# Shaping a nanobody against an ASCH domain

A tyrosine sits in a loop of our target, an ASCH domain-containing protein from Thalassospira, beside a helix that offers both acidic and nonpolar side chains. Our binder is a 122-residue nanobody that spans this patch and reaches another loop rich in aromatic residues. Every structure and binding outcome here is computed, not measured in a laboratory.

Target sequence: MTFPTKAISIRQPWCHHILFDGKDIENRDWQTTYRGPVLIHASASFDGYAADRRAFVAKHPESHLGGIVGMVEITDCVSSSTSEWFYGRFGFVLRNPIPLDFIPCKGALGFFTPVFNRSLLQVRSEAA

Starting nanobody: QVQLVESGGGLVQPGGSLRLSCAASGRRARIPFFFALAWFRQAPGQGLEAVATISVMFGITYYADSVKGRFTISRDNSKNTLYLQMNSLRAEDTAVYYCAAARSSYDGYLYWGQGTLVTVSS

Co-folded model of the target and the binder:
């Protein structure tokens, strides 16, 4: 399996929804011509109140912040969609989410090339 | 487009109760796909006040100090409806009450109802 070098940083719980709950849109106020695989970096920041973060961590101990958590394919960039997950100015259309073993690393704005030991990239083995 | 429609306002005596409802409808309007829902109010000549909020994922609630112990926010996902139970009403609770919804903490509350008037007087 080949892994992309490109990543995008996304706050939890939205990474969890992309990887496990069928979230097929990443909402952004900027557009992209990039199409292809991208690593999902879970931001160190959580999208929610402190109590929501604590509840999320308790319910999903396998989910992480501050590092690589999976990968997904960007297939389109749209300004309108019927998806229940679309609400932004632009939506990156996502397909084929794959959970990966967690690798802590720094995030950045936009698309970026994260710095970490790439030999650690591995599809999460618990699915079977 | 999300539509929020409040109902249940009216005239009530001090010490009375009301239950406000906010029905969400339209495209992309299912409650589980929001980040948070809230009730705001605006009394005559005053600014907008956040009365109660509820986070969607885990149902965590927050209340203004002026309403704690008297008001309860809740939702029913099967009816796609947000509620505000208002007990022990006081004259100072007189206001237009607005339902609001947010998709994320970044953008704040972008979807608003038209408001429903609650008048508390003898």
């Amino acid at each position: 399996m080949t892994f992309p070098t490109k990543a995008i940083s996304i706050r939890q719980p939205w990474c969890h929804h992309i990887l496990f709950d069928g979230k097929d849109i990443e909402n952004r106020d900027w557009q992209t011509t990039y199409r292809g695989p991208v690593l999902i970096h879970a931001s160190a920041s959580f999208d929610g109140y402190a109590a929501d973060r604590r509840a999320f961590v308790a319910k999903h101990p396998e989910s992480h912040l501050g590092g690589i958590v999976g990968m997904v394919e960007i297939t389109d960039c749209v300004s309108s969609s019927t998806s229940e997950w679309f609400y932004g100015r632009f939506g990156f259309v996502l397909r084929n989410p794959i959970p990966l073993d967690f690798i802590p690393c720094k995030g950045a704005l936009g698309f970026f090339t994260p710095v970490f030991n790439r030999s650690l990239l591995q599809v999460r083995s618990e699915a079977a | 487009q999300v539509q929020l429609v409040e109902s249940g306002g009216g005239l009530v005596q001090p010490g009375g109760s009301l239950r406000l409802s906010c029905a969400a409808s339209g495209r992309r309007a299912r409650i589980p796909f929001f980040f948070a829902l809230a009730w705001f109010r605006q009394a005559p000549g005053q600014g907008l006040e956040a009365v109660a909020t509820i986070s969607v994922m885990f149902g965590i609630t927050y209340y203004a100090d002026s309403v704690k112990g008297r008001f309860t926010i809740s939702r029913d996902n099967s009816k796609n409806t947000l509620y505000l139970q208002m007990n022990s009403l006081r004259a100072e609770d007189t206001a237009v009450y607005y339902c609001a919804a947010a998709r994320s903490s970044y953008d704040g509350y972008l979807y608003w109802g038209q408001g429903t008037l609650v008048t508390v007087s003898s």

Numbering runs sequentially along each chain rather than following an antibody scheme. Each mutant makes a replacement in the working design, the best nanobody so far, and is compared with it.

## 1. Arg103→Tyr

Is Arg103→Tyr in CDR3 worth making?

Prediction: Probably not; binding is expected to fall.

The arginine rests against target Tyr87, but the tyrosine mutant cannot be placed reliably. A flexible, positively charged side chain may suit that ring better than another ring does.

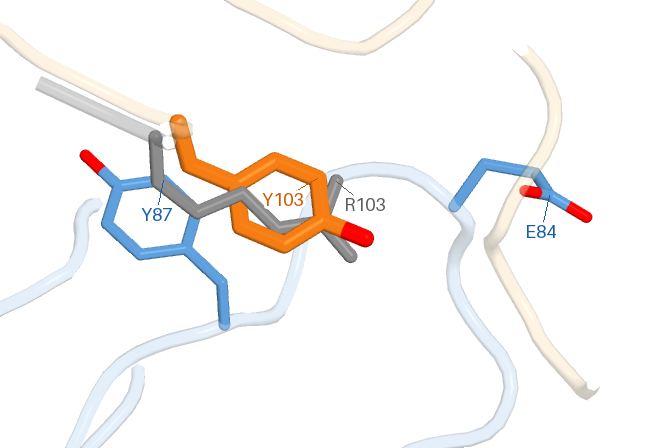
Arg103→Tyr beside target Glu84 and Tyr87, with the old side chain gray, the new one orange and target residues blue. Each close-up shows one of several predicted models, with close polar atoms joined by dashes; the description keeps to bonds found in a majority of the models.

## 2. Phe33→His

Would Phe33→His in CDR1 cost the binder some grip?

Prediction: Yes, its modelled grip loosens.

Phenylalanine lies against target Glu84 and Trp85. No dependable structure emerges with histidine, whose smaller, more polar ring may cover the tryptophan less well.

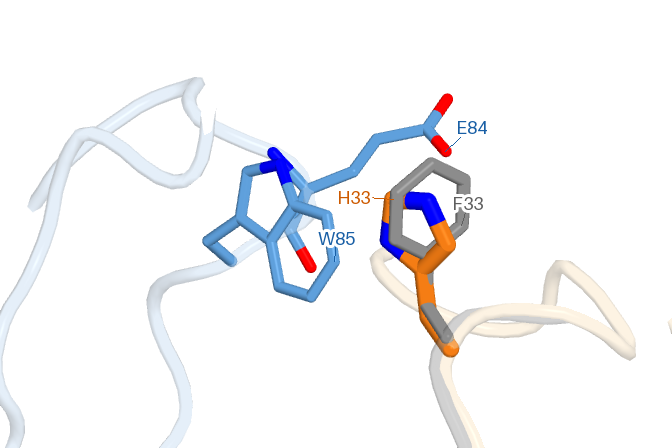
Phe33→His with target Glu84 and Trp85.

## 3. Phe58→Tyr

Can we regard Phe58→Tyr in CDR2 as beneficial?

Prediction: No, it is computed to be detrimental.

Phenylalanine meets Ala55, Phe56 and Lys59 on the target helix. The mutant's arrangement is uncertain, but an added hydroxyl could be costly to bury against this largely nonpolar surface.

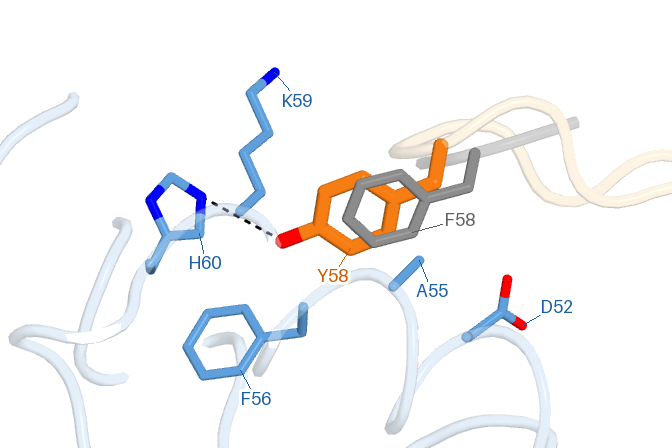
Phe58→Tyr near target Ala55, Phe56 and Lys59.

## 4. Met57→Lys

Does Met57→Lys in CDR2 give the target a stronger partner?

Prediction: No, a weaker one is expected.

Methionine nestles against target Pro13 and Phe56. Lysine plausibly brings an unwelcome charge to these hydrophobic neighbours, though its own contacts remain unresolved.

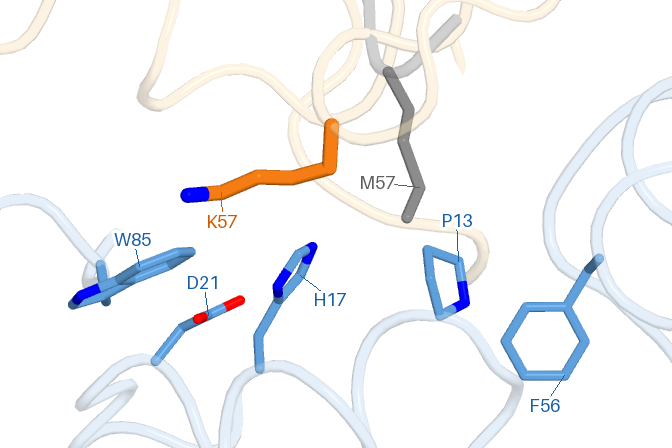
Met57→Lys among target Pro13, His17 and Phe56.

## 5. Ser104→Phe

How would you characterise binding after Ser104→Phe in CDR3?

Prediction: Modelled binding is impaired.

Serine only grazes target Asp47 and Tyr87, and the mutant has no trustworthy placement. Light contact need not mean spare room: a bulky ring may crowd the interface or disturb CDR3.

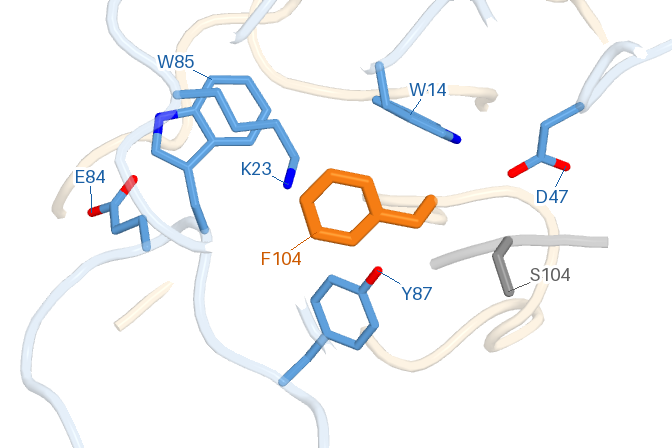
Ser104→Phe with target Trp14, Asp47 and Tyr87.

## 6. Tyr62→Pro

Does the Tyr62→Pro mutant, altered in CDR2, gain or lose affinity?

Prediction: It is expected to lose affinity.

The binder's tyrosine leans on target Tyr49. Proline removes that aromatic ring and constrains the backbone; either could matter, and there is no reliable complex to distinguish them.

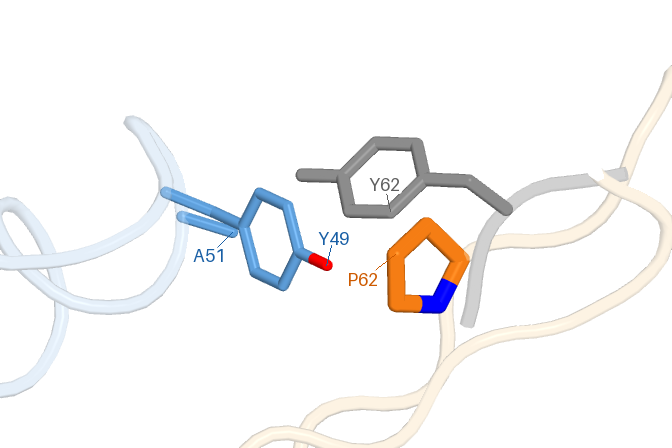
Tyr62→Pro beside target Tyr49 and Ala51.

## 7. Arg28→Leu

Suppose we try Arg28→Leu in CDR1: is it worthwhile?

Prediction: Probably not; computed binding drops.

Arginine hydrogen-bonds to the target backbone at Ser81 and Phe86 and lies along Ser83, Glu84 and Phe86. Leucine's side chain cannot form such bonds, which may explain why this mutant finds no convincing fit.

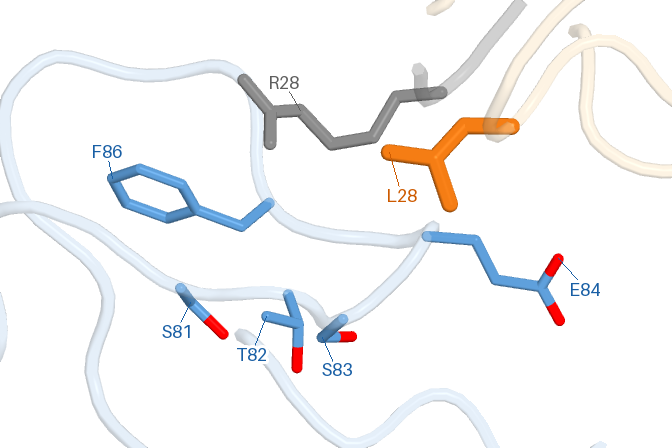
Arg28→Leu near target Ser81, Glu84 and Phe86.

## 8. Ser55→Phe

If we made Ser55→Phe in CDR2, would the binder's hold weaken?

Prediction: Yes, a looser hold is expected.

Serine touches target Tyr49 and hydrogen-bonds to Asp52. The mutant's geometry is unsettled, but phenylalanine lacks the hydroxyl and is probably too large here.

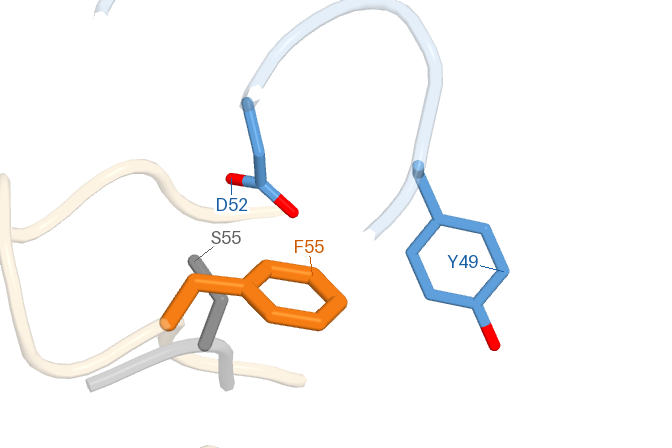
Ser55→Phe with target Tyr49 and Asp52.

## 9. Arg28→Asn

Does Arg28→Asn in CDR1 benefit engagement of the target?

Prediction: Yes, it is modelled as beneficial.

Asparagine keeps the hydrogen bond to the backbone of target Phe86 while giving up arginine's other contacts. Binder Arg27 takes over the bond to the backbone of target Ser81. Together with the leucine result, this suggests that hydrogen bonding matters more here than bulk. Asn28 enters the working design.

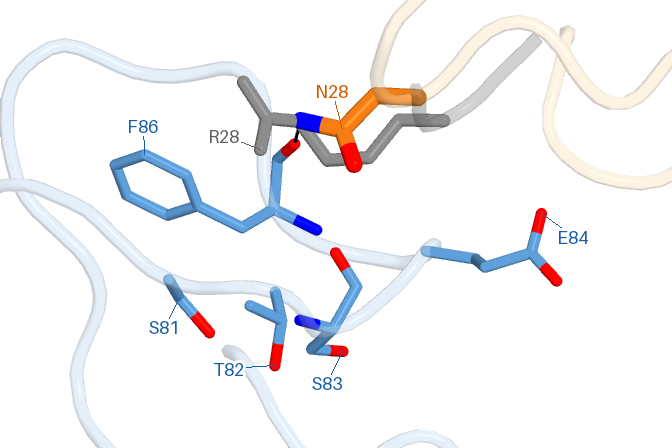
Arg28→Asn near target Ser81, Glu84 and Phe86.

## 10. Tyr109→Phe

Would Tyr109→Phe in CDR3 make a stronger partner than the working design?

Prediction: Yes, a far stronger one is expected.

Tyrosine hydrogen-bonds to target Tyr49, whereas phenylalanine merely brushes it, and binder Thr53 now settles against that target ring. Removing the hydroxyl may let the surfaces seat differently, but the contacts alone do not explain so large a gain. We carry Phe109 forward.

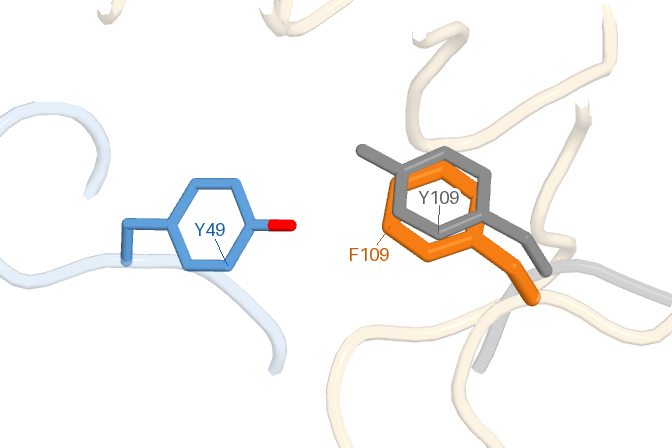
Tyr109→Phe beside target Tyr49.

## 11. Ser55→Thr

What is the binding outcome of Ser55→Thr in CDR2?

Prediction: Computed binding improves.

In the working design, serine offers just a hydrogen bond to target Asp52. Threonine keeps it and adds packing against target Tyr49 and Asp52. Meanwhile, binder Ser105 gains contact with Tyr49 as binder Thr53 loses it. Unlike phenylalanine, threonine seems to fill the space without sacrificing the hydroxyl. We keep Thr55.

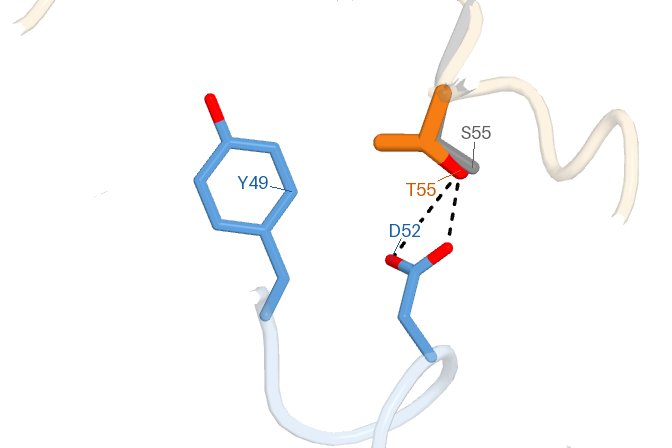
Ser55→Thr with target Tyr49 and Asp52.

## 12. Phe58→Met

Does affinity rise or fall with Phe58→Met in CDR2?

Prediction: Modelled affinity falls.

Methionine retains the contacts with target Ala55, Phe56 and Lys59 and also reaches Asp52, while binder Ser105 loses its contact with target Tyr49. Since tyrosine also fared worse, this position seems to prefer a side chain that is both aromatic and nonpolar.

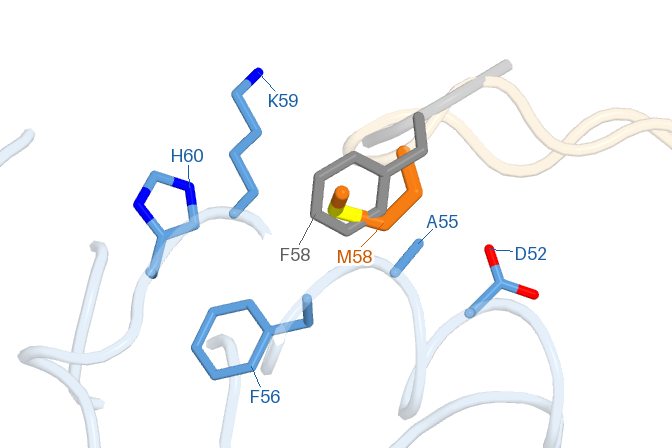
Phe58→Met near target Asp52, Ala55, Phe56 and Lys59.

## 13. Tyr106→Ile

Is Tyr106→Ile in CDR3 worth the trouble?

Prediction: Not for binding; little change is expected.

Tyrosine contacts target Arg11 and Asp47, while isoleucine contacts only Arg11. The extra reach apparently adds little. The working design keeps Tyr106.

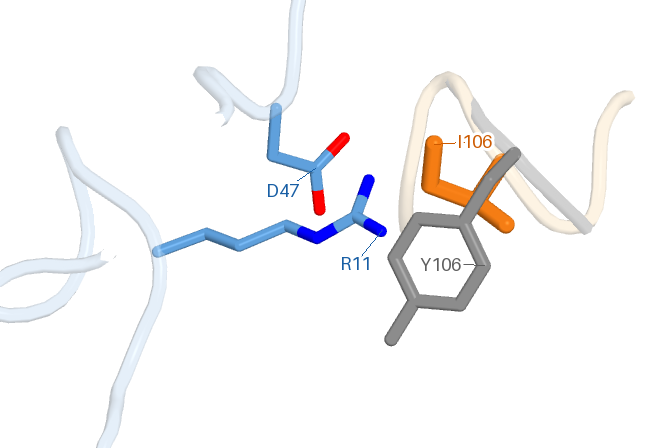
Tyr106→Ile with target Arg11 and Asp47.

## 14. Arg103→Trp

Would the binder lose grip with Arg103→Trp in CDR3?

Prediction: Yes, its computed grip loosens greatly.

Arginine still lies against target Tyr87, and with tryptophan no credible bound arrangement appears. Both aromatic replacements have fared worse, suggesting that arginine's charge or slender flexibility matters.

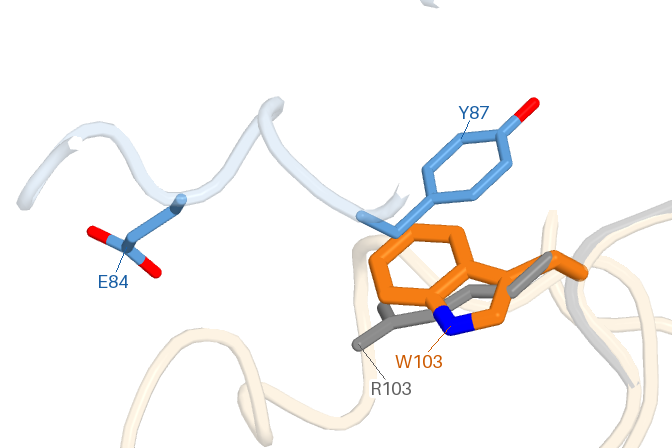
Arg103→Trp beside target Glu84 and Tyr87.

## 15. Ile60→Leu

Does Ile60→Leu in CDR2 offer the target a stronger partner?

Prediction: No, a roughly equivalent one is expected.

Both isomers sit against target Ala51 and Asp52, so the position of the branch seems unimportant. Ile60 stays.

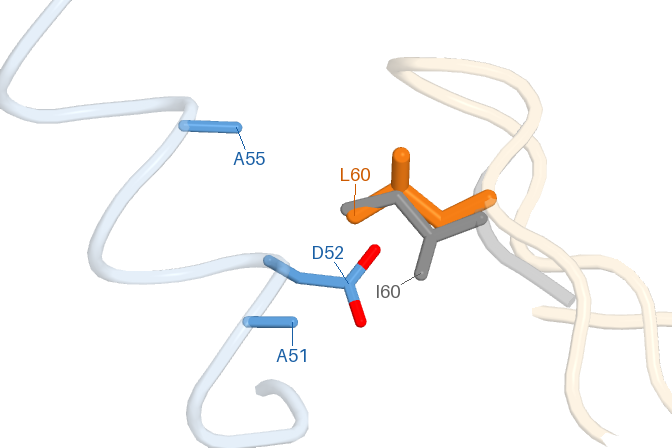
Ile60→Leu near target Ala51, Asp52 and Ala55.

## What does this target want from a binder?

The best design overall carries Arg28→Asn/Ser55→Thr/Tyr109→Phe. It is predicted to bind far better than the starting nanobody, with a confidently modelled interface.

Final nanobody: QVQLVESGGGLVQPGGSLRLSCAASGRNARIPFFFALAWFRQAPGQGLEAVATITVMFGITYYADSVKGRFTISRDNSKNTLYLQMNSLRAEDTAVYYCAAARSSYDGFLYWGQGTLVTVSS

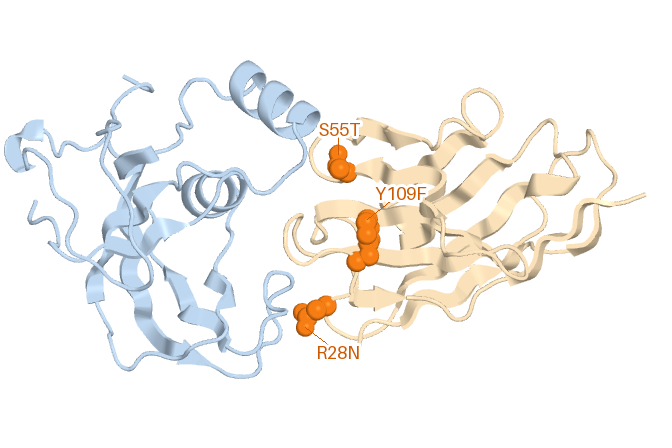
The final complex, with the target pale blue, the binder pale orange and side chains that differ from the start as orange spheres.

The predictions favor close packing around target Tyr49, supplied by binder Phe35, Thr55, Tyr62 and Ser105. Hydroxyl-bearing residues serve the nearby acids: binder Thr55 and Tyr62 hydrogen-bond to target Asp52, and binder Ser105 to target Asp47. At binder position 109, however, a ring without the hydroxyl is strongly preferred.

Against the target's helices, the predictions favor nonpolar binder residues: methionine at 57, phenylalanine at 58, and isoleucine or leucine at 60. Along the target loop from Ser81 to Tyr87, they favor a compact hydrogen-bonding side chain at binder position 28, phenylalanine at 33 and arginine at 103. Facing target Arg11, binder position 106 accepts tyrosine or isoleucine.

In the binder, the predictions argue against bulky rings at 55, 103 and 104, added polarity at 33, 57 and 58, losing the ring at 58, proline at 62, and a purely nonpolar side chain at 28.